The target is the putative mRNA interferase YoeB from Bacteroidota.

Target sequence: MEVVYKEKALKDLLYWKKSGDLNAQHKISKLVYDIQLHPKTGLGKPEELKYELSGLWSRKIDKKNRLIYEIHKDCIHILSMLGHYSDK

Starting antibody Fv, with VH and VL each numbered sequentially: VH: EVQLVQSGAEVKKPGESLKISCKGSGYGFSKATIGWVRQMPGKGLEWMGIIILRLDYTRYSPSFQGQVTISADKSISTAYLQWSSLKASDTAMYYCARISDDDDPTAYAIWGQGTMVTVSS VL: DIQMTQSPSTLSASVGDRVTITCRASQSDDDYLAWYQQRPGKAPKLLIYKASTLQSGVPSRFSGSGSGTEFTLTISSLQPDDFATYYCQHSDENSPEITFGQGTKVEIK

Predicted starting complex, target first:
């Protein structure tokens, strides 16, 4: 499946690159690859989100960070990979 | 302490464009979910959609999909509602509202004062 | 798609009356139901969320109850400031959509 990084996800990639957190960067790469193979199962405890986030999916990057994505017919949209959507 | 302040009333003609604003004060705007609600004169409340600022992601009511654009500029803590071509039927009060209670992700605890939009020939 | 029906549409009451407004869902779902008050010329104000939780700063004469398909807002002793229109709001766990009831106008008798 094709992967499309949305505007916030592109900013988050830049953040991770500048951060020097190689473990997070490696984890993100593994998660994106895994999502392409099986969008609803696999690495990072896949979770379908609810209410205002309904239709979106989550994978765990680390304790504080989640990869948020949307599954489309022919592609995956990566929305965010920094922070936790339920914070505050 | 969190407040939403909307732009002033608008009088427009059919076919004109319009962008109204909803400015947040207090901290936490960049992580907020901001909704827009229409109230036609003498009528009830209608949910138009939301912007989830944490994700830069918008959701629309099916009734409003393609009719308006919801956007935001986080650098100035402002959400927007925009029409490319107004109709007389767009005459209404427009409210922005914010979810501030993590315990209920759907209830709007903070409301702007409203923006009256009048579209007439 | 869940439809919300409020009753009554209009109600005449006097100061001191007990007022009950009902909101009915077309399907039983969850308890994310909220109640709003809107005074003439003012923005809506959240009164109750999660069917029965009173919002901070709202007087205790307001209460909410119900679950499943039927929810009620009760004003135990109507005050002059309570003459307003009241809306219920329902949310579906599996949709970002929010549905408002059509409103109940409480008028002075």
């Amino acid at each position: 499946m094709e992967v499309v990084y949305k505007e916030k996800a592109l900013k988050d990639l830049l953040y991770w690159k500048k951060s020097g957190d190689l473990n997070a960067q490696h984890k993100i790469s593994k998660l994106v690859y895994d999502i392409q193979l099986h969008p609803k199962t696999g690495l990072g405890k896949p979770e379908e989100l609810k209410y205002e986030l309904s239709g979106l999916w989550s994978r765990k990057i680390d304790k504080k960070n989640r990869l948020i994505y949307e599954i489309h017919k022919d592609c995956i949209h990566i929305l965010s990979m920094l922070g936790h959507y339920s914070d505050k | 302490e969190v407040q939403l302040v909307q732009s002033g009333a608008e009088v427009k003609k059919p076919g004109e464009s319009l962008k109204i604003s909803c400015k947040g004060s207090g901290y936490g705007f960049s992580k907020a979910t901001i909704g827009w609600v229409r109230q036609m004169p003498g009528k009830g409340l209608e949910w138009m959609g939301i912007i989830i600022l944490r994700l830069d992601y918008t959701r629309y009511s099916p009734s409003f999909q393609g009719q308006v654009t919801i956007s935001a500029d986080k650098s100035i803590s402002t959400a927007y509602l925009q029409w490319s071509s107004l109709k007389a039927s767009d005459t209404a009060m427009y409210y922005c509202a914010r979810i501030s209670d993590d315990d209920d992700p759907t209830a709007y605890a903070i409301w702007g004062q409203g923006t009256m939009v009048t579209v007439s020939s | 798609d869940i439809q919300m029906t409020q009753s009554p549409s209009t109600l005449s009451a006097s100061v001191g009356d007990r007022v009950t407004i009902t909101c009915r869902a077309s399907q039983s779902d969850d308890d994310y139901l909220a109640w709003y008050q809107q005074r003439p010329g003012k923005a809506p104000k959240l009164l109750i969320y999660k069917a029965s939780t009173l919002q901070s700063g709202v007087p205790s004469r307001f209460s909410g109850s119900g679950s499943g398909t039927e929810f009620t807002l009760t004003i135990s002793s109507l005050q002059p400031d309570d003459f307003a229109t009241y809306y219920c709001q329902h949310s579906d766990e599996n949709s970002p959509e929010i549905t408002f009831g059509q409103g109940t106008k409480v008028e002075i008798k």

All structures and binding effects described here are computed predictions, and none comes from a measurement.

## Mutant 1: VH L55Y and VL S95F

VH L55Y with VL S95F: a worse binder, by prediction. In the starting design, VH Leu55 in CDR-H2 rests against target Ile68, and the backbone of VL Ser95 in CDR-L3 hydrogen-bonds to target Ser54. With aromatic rings at both positions, the model cannot place the antibody reliably. Crowding is a possible cause, but either mutation could be responsible. The starting design remains the parent sequence.

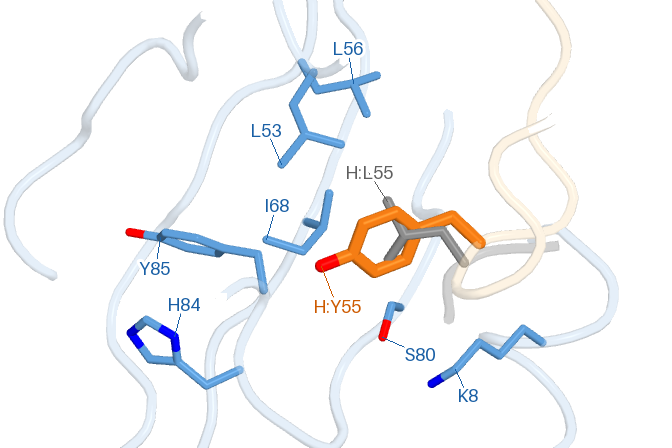
VH L55Y near target Leu53, Ile68 and His84, with the old side chain in gray, the new one in orange and target residues in blue. Here and below, any dashes link polar atoms that lie close in one sampled model; the description keeps to bonds found in a majority of the models.

## Mutant 2: VH T33I

The VH T33I variant is expected to bind the target far less avidly than the parent sequence. Thr33, in CDR-H1, has no consistent contact with the target, yet replacing it leaves the binding pose uncertain. It lies near target Glu52, so a larger side chain with no hydroxyl may be a poor neighbor for that carboxylate. Thr33 stays.

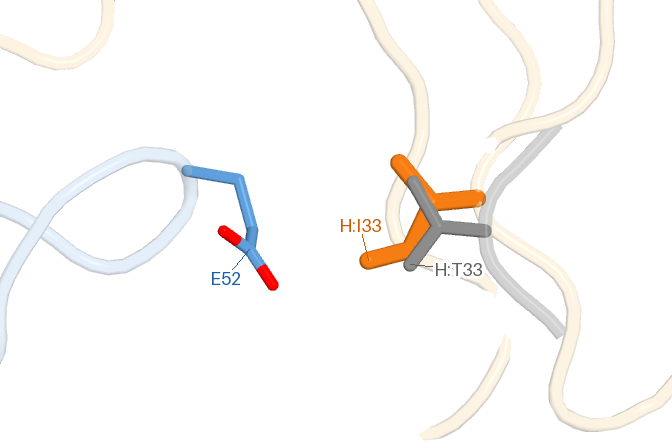
VH T33I beside target Glu52.

## Mutant 3: VH D56W

With VH D56W present, the binder's hold on the target is expected to stay about the same. Asp56 in CDR-H2 lies against target Lys8, while tryptophan only grazes it. Giving up a negative charge beside a lysine might look costly, but this contact seems to contribute little, and the large ring finds nothing more to grip. The mutation is not kept.

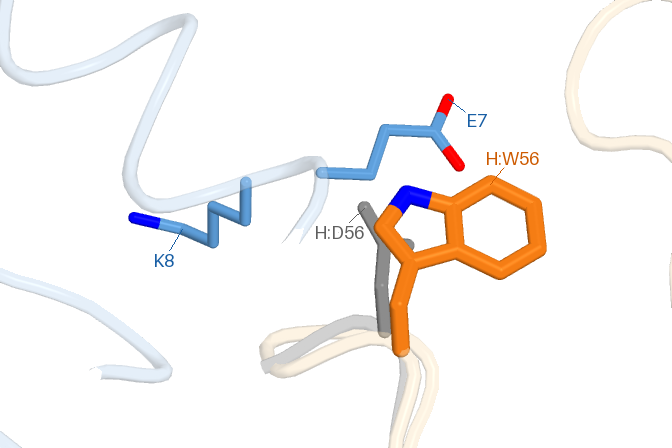
VH D56W with target Glu7 and Lys8.

## Mutant 4: VH R54H and L55N

Once VH R54H and L55N are made, the predicted interaction is severely undermined. In the parent sequence, VH Arg54 hydrogen-bonds to the backbone of target His84, and VH Leu55 meets target Ile68. The mutant has no dependable pose. Histidine lacks arginine's reach and asparagine is a polar partner for an isoleucine, so both are plausible culprits. Neither is carried forward.

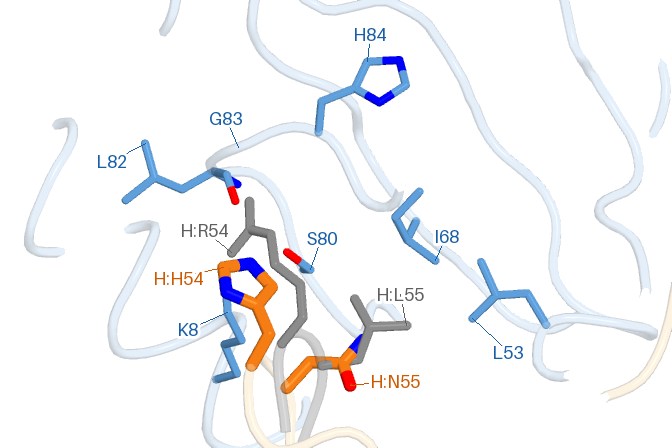
VH R54H and L55N, overlaid on the earlier design's pose, near target Ile68, Gly83 and His84.

## Mutant 5: VH Y57D and VL S95A

Next comes the binder carrying VH Y57D and VL S95A, which is computed to fall far short of the parent sequence in binding. VH Tyr57 in CDR-H2 does two jobs, covering target Leu56, Glu70 and Leu79 and hydrogen-bonding to Glu70. Aspartate would remove the ring and bring a negative charge toward that glutamate.

VL Ser95 bonds to target Ser54 through its backbone, which alanine could in principle still do. That makes Y57D the likelier cause, though the mutations are not separated and the mutant's pose is too uncertain to check. Both are dropped.

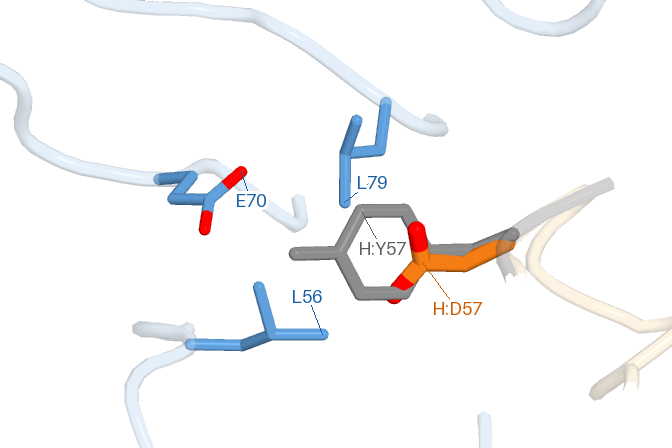
VH Y57D, overlaid on the earlier design's pose, with target Leu56, Glu70 and Leu79.

## Mutant 6: VL I98R

VL I98R: a predicted gain in binding. Ile98 in CDR-L3 makes no lasting contact with the target, whereas arginine just reaches target Glu52. The touch is light, so the benefit may come from placing a positive charge near the carboxylate more than from close packing. This mutant becomes the parent sequence.

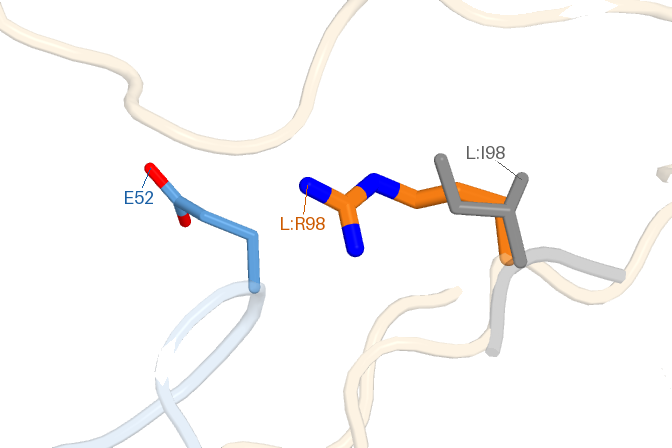
VL I98R beside target Glu52.

## Mutant 7: VH P105I

The VH P105I variant is predicted to bind less avidly than the new parent sequence. Pro105 in CDR-H3 brushes target Tyr51 and Glu52. Isoleucine sits more fully against Tyr51, and VL Arg98 gains a salt bridge to target Glu52, so the contacts alone do not explain the loss. Proline restricts the backbone, and its value may lie in shaping the loop. It is retained.

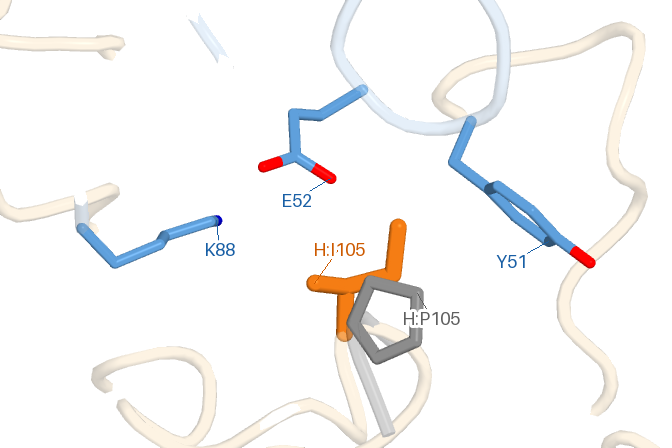
VH P105I with target Tyr51, Glu52 and Lys88.

## Mutant 8: VH R54Q

With VH R54Q in place, the binder's modelled grip loosens. In this parent sequence, Arg54 hydrogen-bonds to the backbone of target His84 and Asp87 and leans on Asp87. Glutamine, shorter and neutral, loses those bonds and settles against target Tyr85.

VH Leu55 also picks up Tyr85, and the salt bridge from VL Arg98 to target Glu52 appears again. These gains apparently cannot replace the arginine's hold on the target's C-terminal loop, and the mutation is set aside.

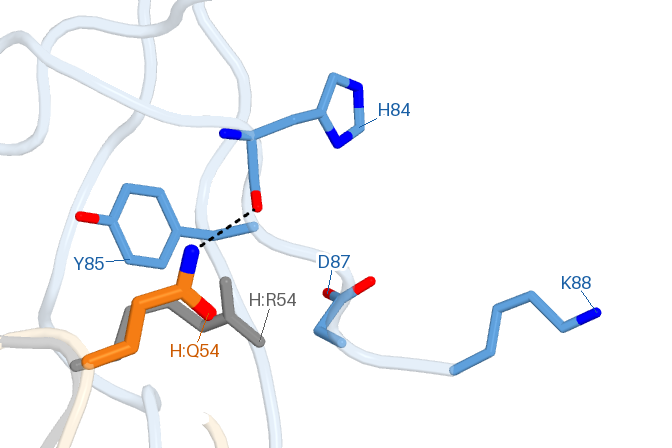
VH R54Q with target His84, Tyr85, Asp87 and Lys88.

## Mutant 9: VL P96S

Once VL P96S is made, the computed interaction weakens. Pro96 in CDR-L3 nestles against target Glu52. Serine keeps that contact and adds a backbone-to-backbone hydrogen bond with target Tyr51, but VH Arg59 loses its bond to the backbone of Glu52. A more flexible loop may shift the fit around Glu52, at a cost the new bond does not repay. Pro96 stays.

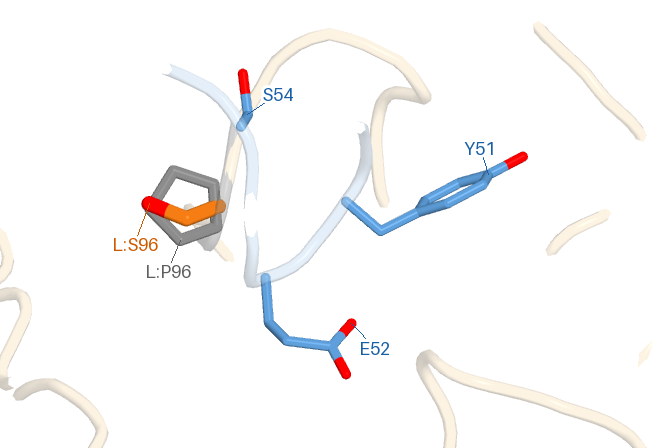
VL P96S with target Tyr51, Glu52 and Ser54.

## Mutant 10: VL D92S and N94K

Here the binder carries VL D92S and N94K, and it is predicted to outperform the parent sequence in binding. The contacts of these CDR-L3 positions hardly change. Ser92 skims target Tyr51 as Asp92 does, and Lys94 keeps the backbone hydrogen bond that Asn94 makes to target Ser54.

Together the mutations make the loop more positive, which might suit the region around target Glu52. The contacts offer no direct explanation, however, and neither mutation can be credited alone. Both join I98R in the parent sequence.

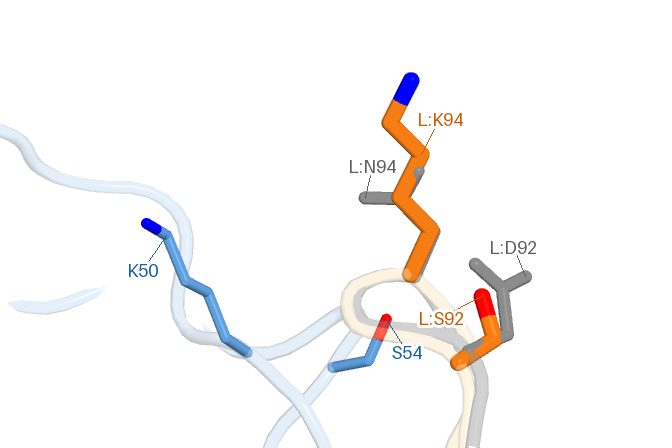
VL N94K and D92S near target Lys50 and Ser54.

## Mutant 11: VH I99L

VH I99L: essentially no change in predicted binding. Ile99 in CDR-H3 makes glancing contact with target Glu52, and leucine fits against it more closely. The two side chains match in size and are both nonpolar, which probably explains why either serves. The parent sequence keeps isoleucine.

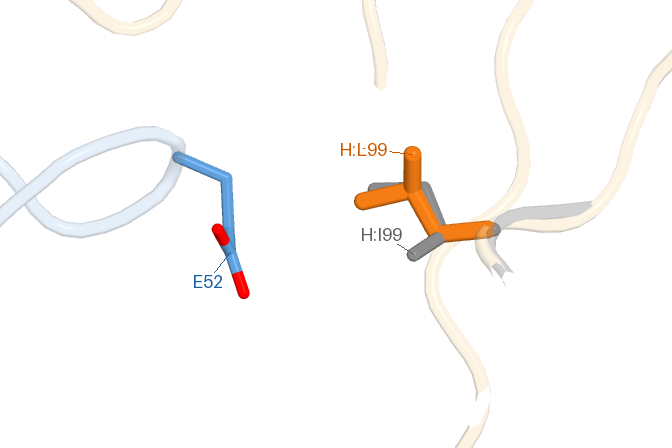
VH I99L beside target Glu52.

## Mutant 12: VH R54Q in the updated parent sequence

The VH R54Q variant, now with VL Ser92 and Lys94, is expected to bind less avidly than the parent sequence. In this background Arg54 lies along target Tyr85. Glutamine does the same, and VH Leu55 gains contact with that ring too. No lost contact accounts for the result, but a second decline with glutamine suggests that arginine's length or charge matters. Arg54 is kept.

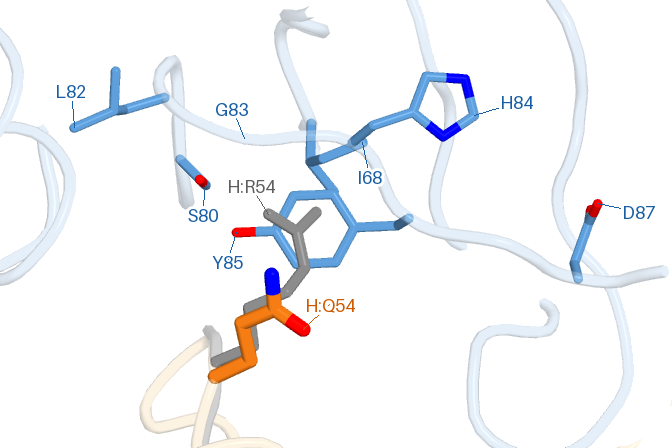
VH R54Q near target His84, Tyr85 and Asp87.

## Mutant 13: VH R54P

If VH R54P is present, the hold on the target is expected to slacken. Proline preserves arginine's contact with target Tyr85 and adds a hydrogen bond to it through the binder's backbone, while VH Leu55 again meets Tyr85. A longer list of contacts thus accompanies a poorer result. As with glutamine, the missing reach and positive charge near target Asp87 may be the reason. Proline is not adopted.

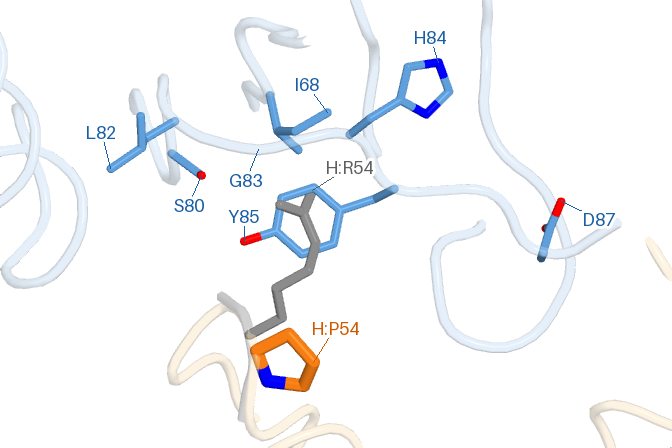
VH R54P near target His84, Tyr85 and Asp87.

## Mutant 14: VL S91G

Once VL S91G is made, the modelled interaction is strengthened. Neither serine nor glycine at this CDR-L3 position makes regular contact with the target. The difference appears in CDR-L1, where VL Tyr32 gains a hydrogen bond to target Tyr51. Removing the serine side chain may give the neighboring residues room to settle into a better arrangement. Gly91 enters the parent sequence.

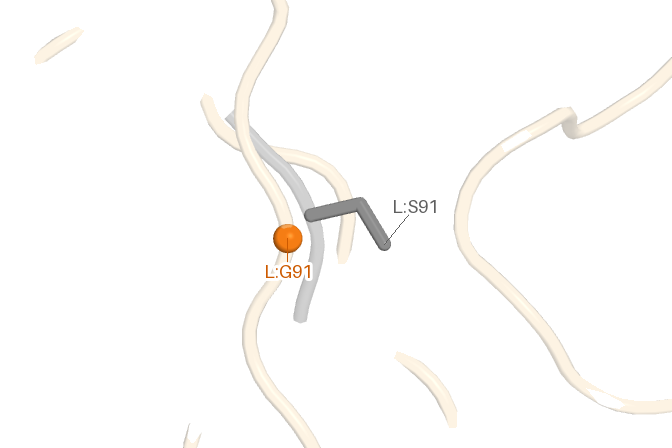
VL S91G, with no target residue close enough to be drawn.

## Mutant 15: VH P105M

This binder carries VH P105M and is predicted to underperform the parent sequence in binding. Pro105 now sits against target Tyr51, and the flexible methionine fails to maintain any contact with the target. Isoleucine does reach Tyr51 in mutant 7 and still fares worse, so the common factor is probably the loss of proline's compact, rigid ring. Pro105 remains.

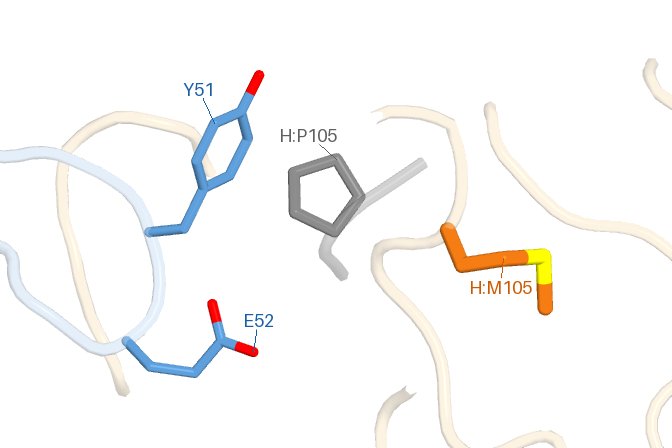
VH P105M with target Tyr51 and Glu52.

## Mutant 16: VH R54S

VH R54S: a much worse binder in the prediction. Arg54 here lies against target Tyr85 and hydrogen-bonds to the backbone of Tyr85 and Asp87. Serine loses all of this and only grazes target Lys8.

The effects spread, as VH Arg59 loses its bond to the backbone of target Glu52 and VH Thr106 comes away from target Tyr51. This suggests that the long arginine helps steady the whole heavy chain on the target. The parent sequence is unchanged.

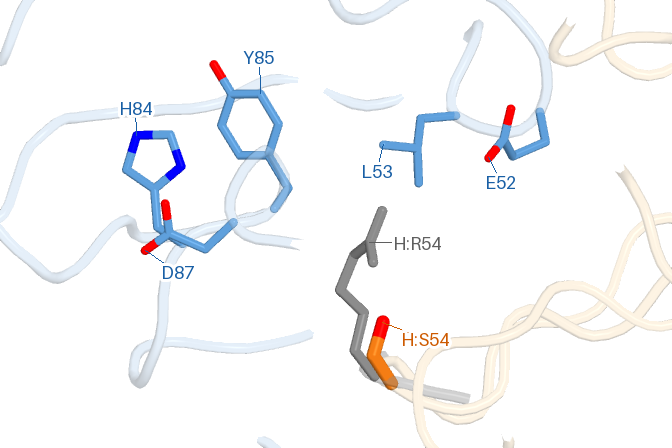
VH R54S with target Glu52, Leu53, His84, Tyr85 and Asp87.

## Mutant 17: VH R59W and VL S95I

The variant with VH R59W and VL S95I is predicted to bind far less avidly than the parent sequence. VH Arg59 in CDR-H2 hydrogen-bonds to the backbone of target Glu52 and Ser54, a job suited to its several donor groups. Tryptophan finds no stable contact. VL Ile95, like the serine it replaces, only brushes target Tyr51 and Ser54.

Elsewhere, VL Glu93 gains a backbone hydrogen bond to target Ser54, but VH Arg54 loses its bond to target Asp87 and VH Thr106 leaves target Tyr51. The loss of Arg59 looks like the main problem, though it is not tested alone. Neither mutation is kept.

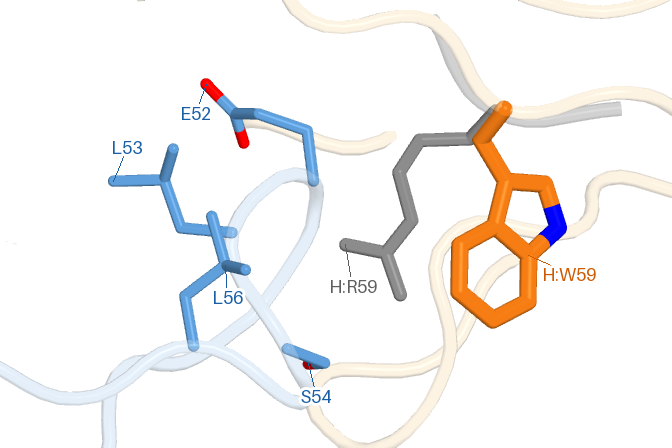
VH R59W with target Glu52, Leu53, Ser54 and Leu56.

## The resulting design

The best design is mutant 14, which carries VL S91G, D92S, N94K and I98R, all in CDR-L3, with VH unchanged. It is predicted to bind far better than the starting design, and its interface is modelled with confidence.

Final sequence: VH: EVQLVQSGAEVKKPGESLKISCKGSGYGFSKATIGWVRQMPGKGLEWMGIIILRLDYTRYSPSFQGQVTISADKSISTAYLQWSSLKASDTAMYYCARISDDDDPTAYAIWGQGTMVTVSS VL: DIQMTQSPSTLSASVGDRVTITCRASQSDDDYLAWYQQRPGKAPKLLIYKASTLQSGVPSRFSGSGSGTEFTLTISSLQPDDFATYYCQHGSEKSPERTFGQGTKVEIK

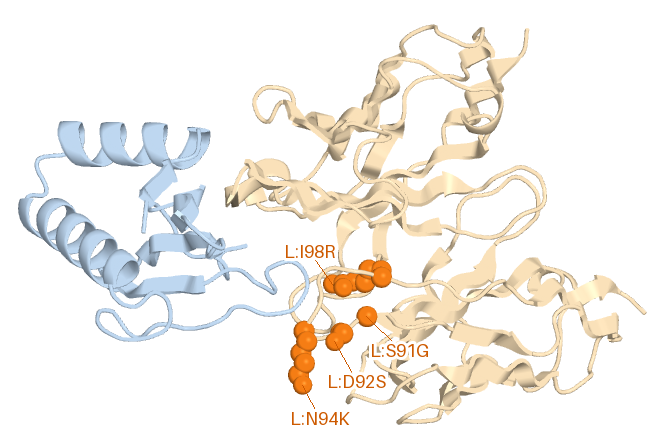
The whole final complex, with the target in pale blue, the binder in pale orange and the side chains that differ from the start as orange spheres.

## What this target wants from a binder

The predictions favor a close fit around the target loop from Lys50 to Ser54. Target Tyr51 is held by VL Tyr32 and Glu93 and by VH Pro105 and Thr106, with Glu93 also forming a salt bridge to target Lys50. Target Glu52 is surrounded by VH Thr33, Ile50, Ile52 and Ile99 and VL Pro96, while VH Arg59 bonds to the target backbone at Glu52 and Ser54. In CDR-L3, the favored combination is glycine at VL 91, arginine at VL 98, and the Ser92 and Lys94 pair.

Beyond that loop, the predictions favor arginine at VH 54, which reaches the backbone of target Tyr85 and Asp87 and outdoes every replacement tried. VH Leu55 supplies a nonpolar partner for target Ile68, and VH Tyr57 offers a ring for target Leu56 and Leu79 and a hydroxyl for Glu70. The case for keeping VH Leu55, Tyr57 and Arg59 rests on their contacts and on double mutants, so it is less certain.

The changes to avoid, on these predictions, are shortening or neutralizing VH Arg54, replacing the prolines at VH 105 and VL 96, and putting isoleucine at VH 33. Tryptophan at VH 56 and leucine at VH 99 are tolerated without benefit. An added contact is not enough to justify a mutation here, since several mutants gain one and are still predicted to bind less well.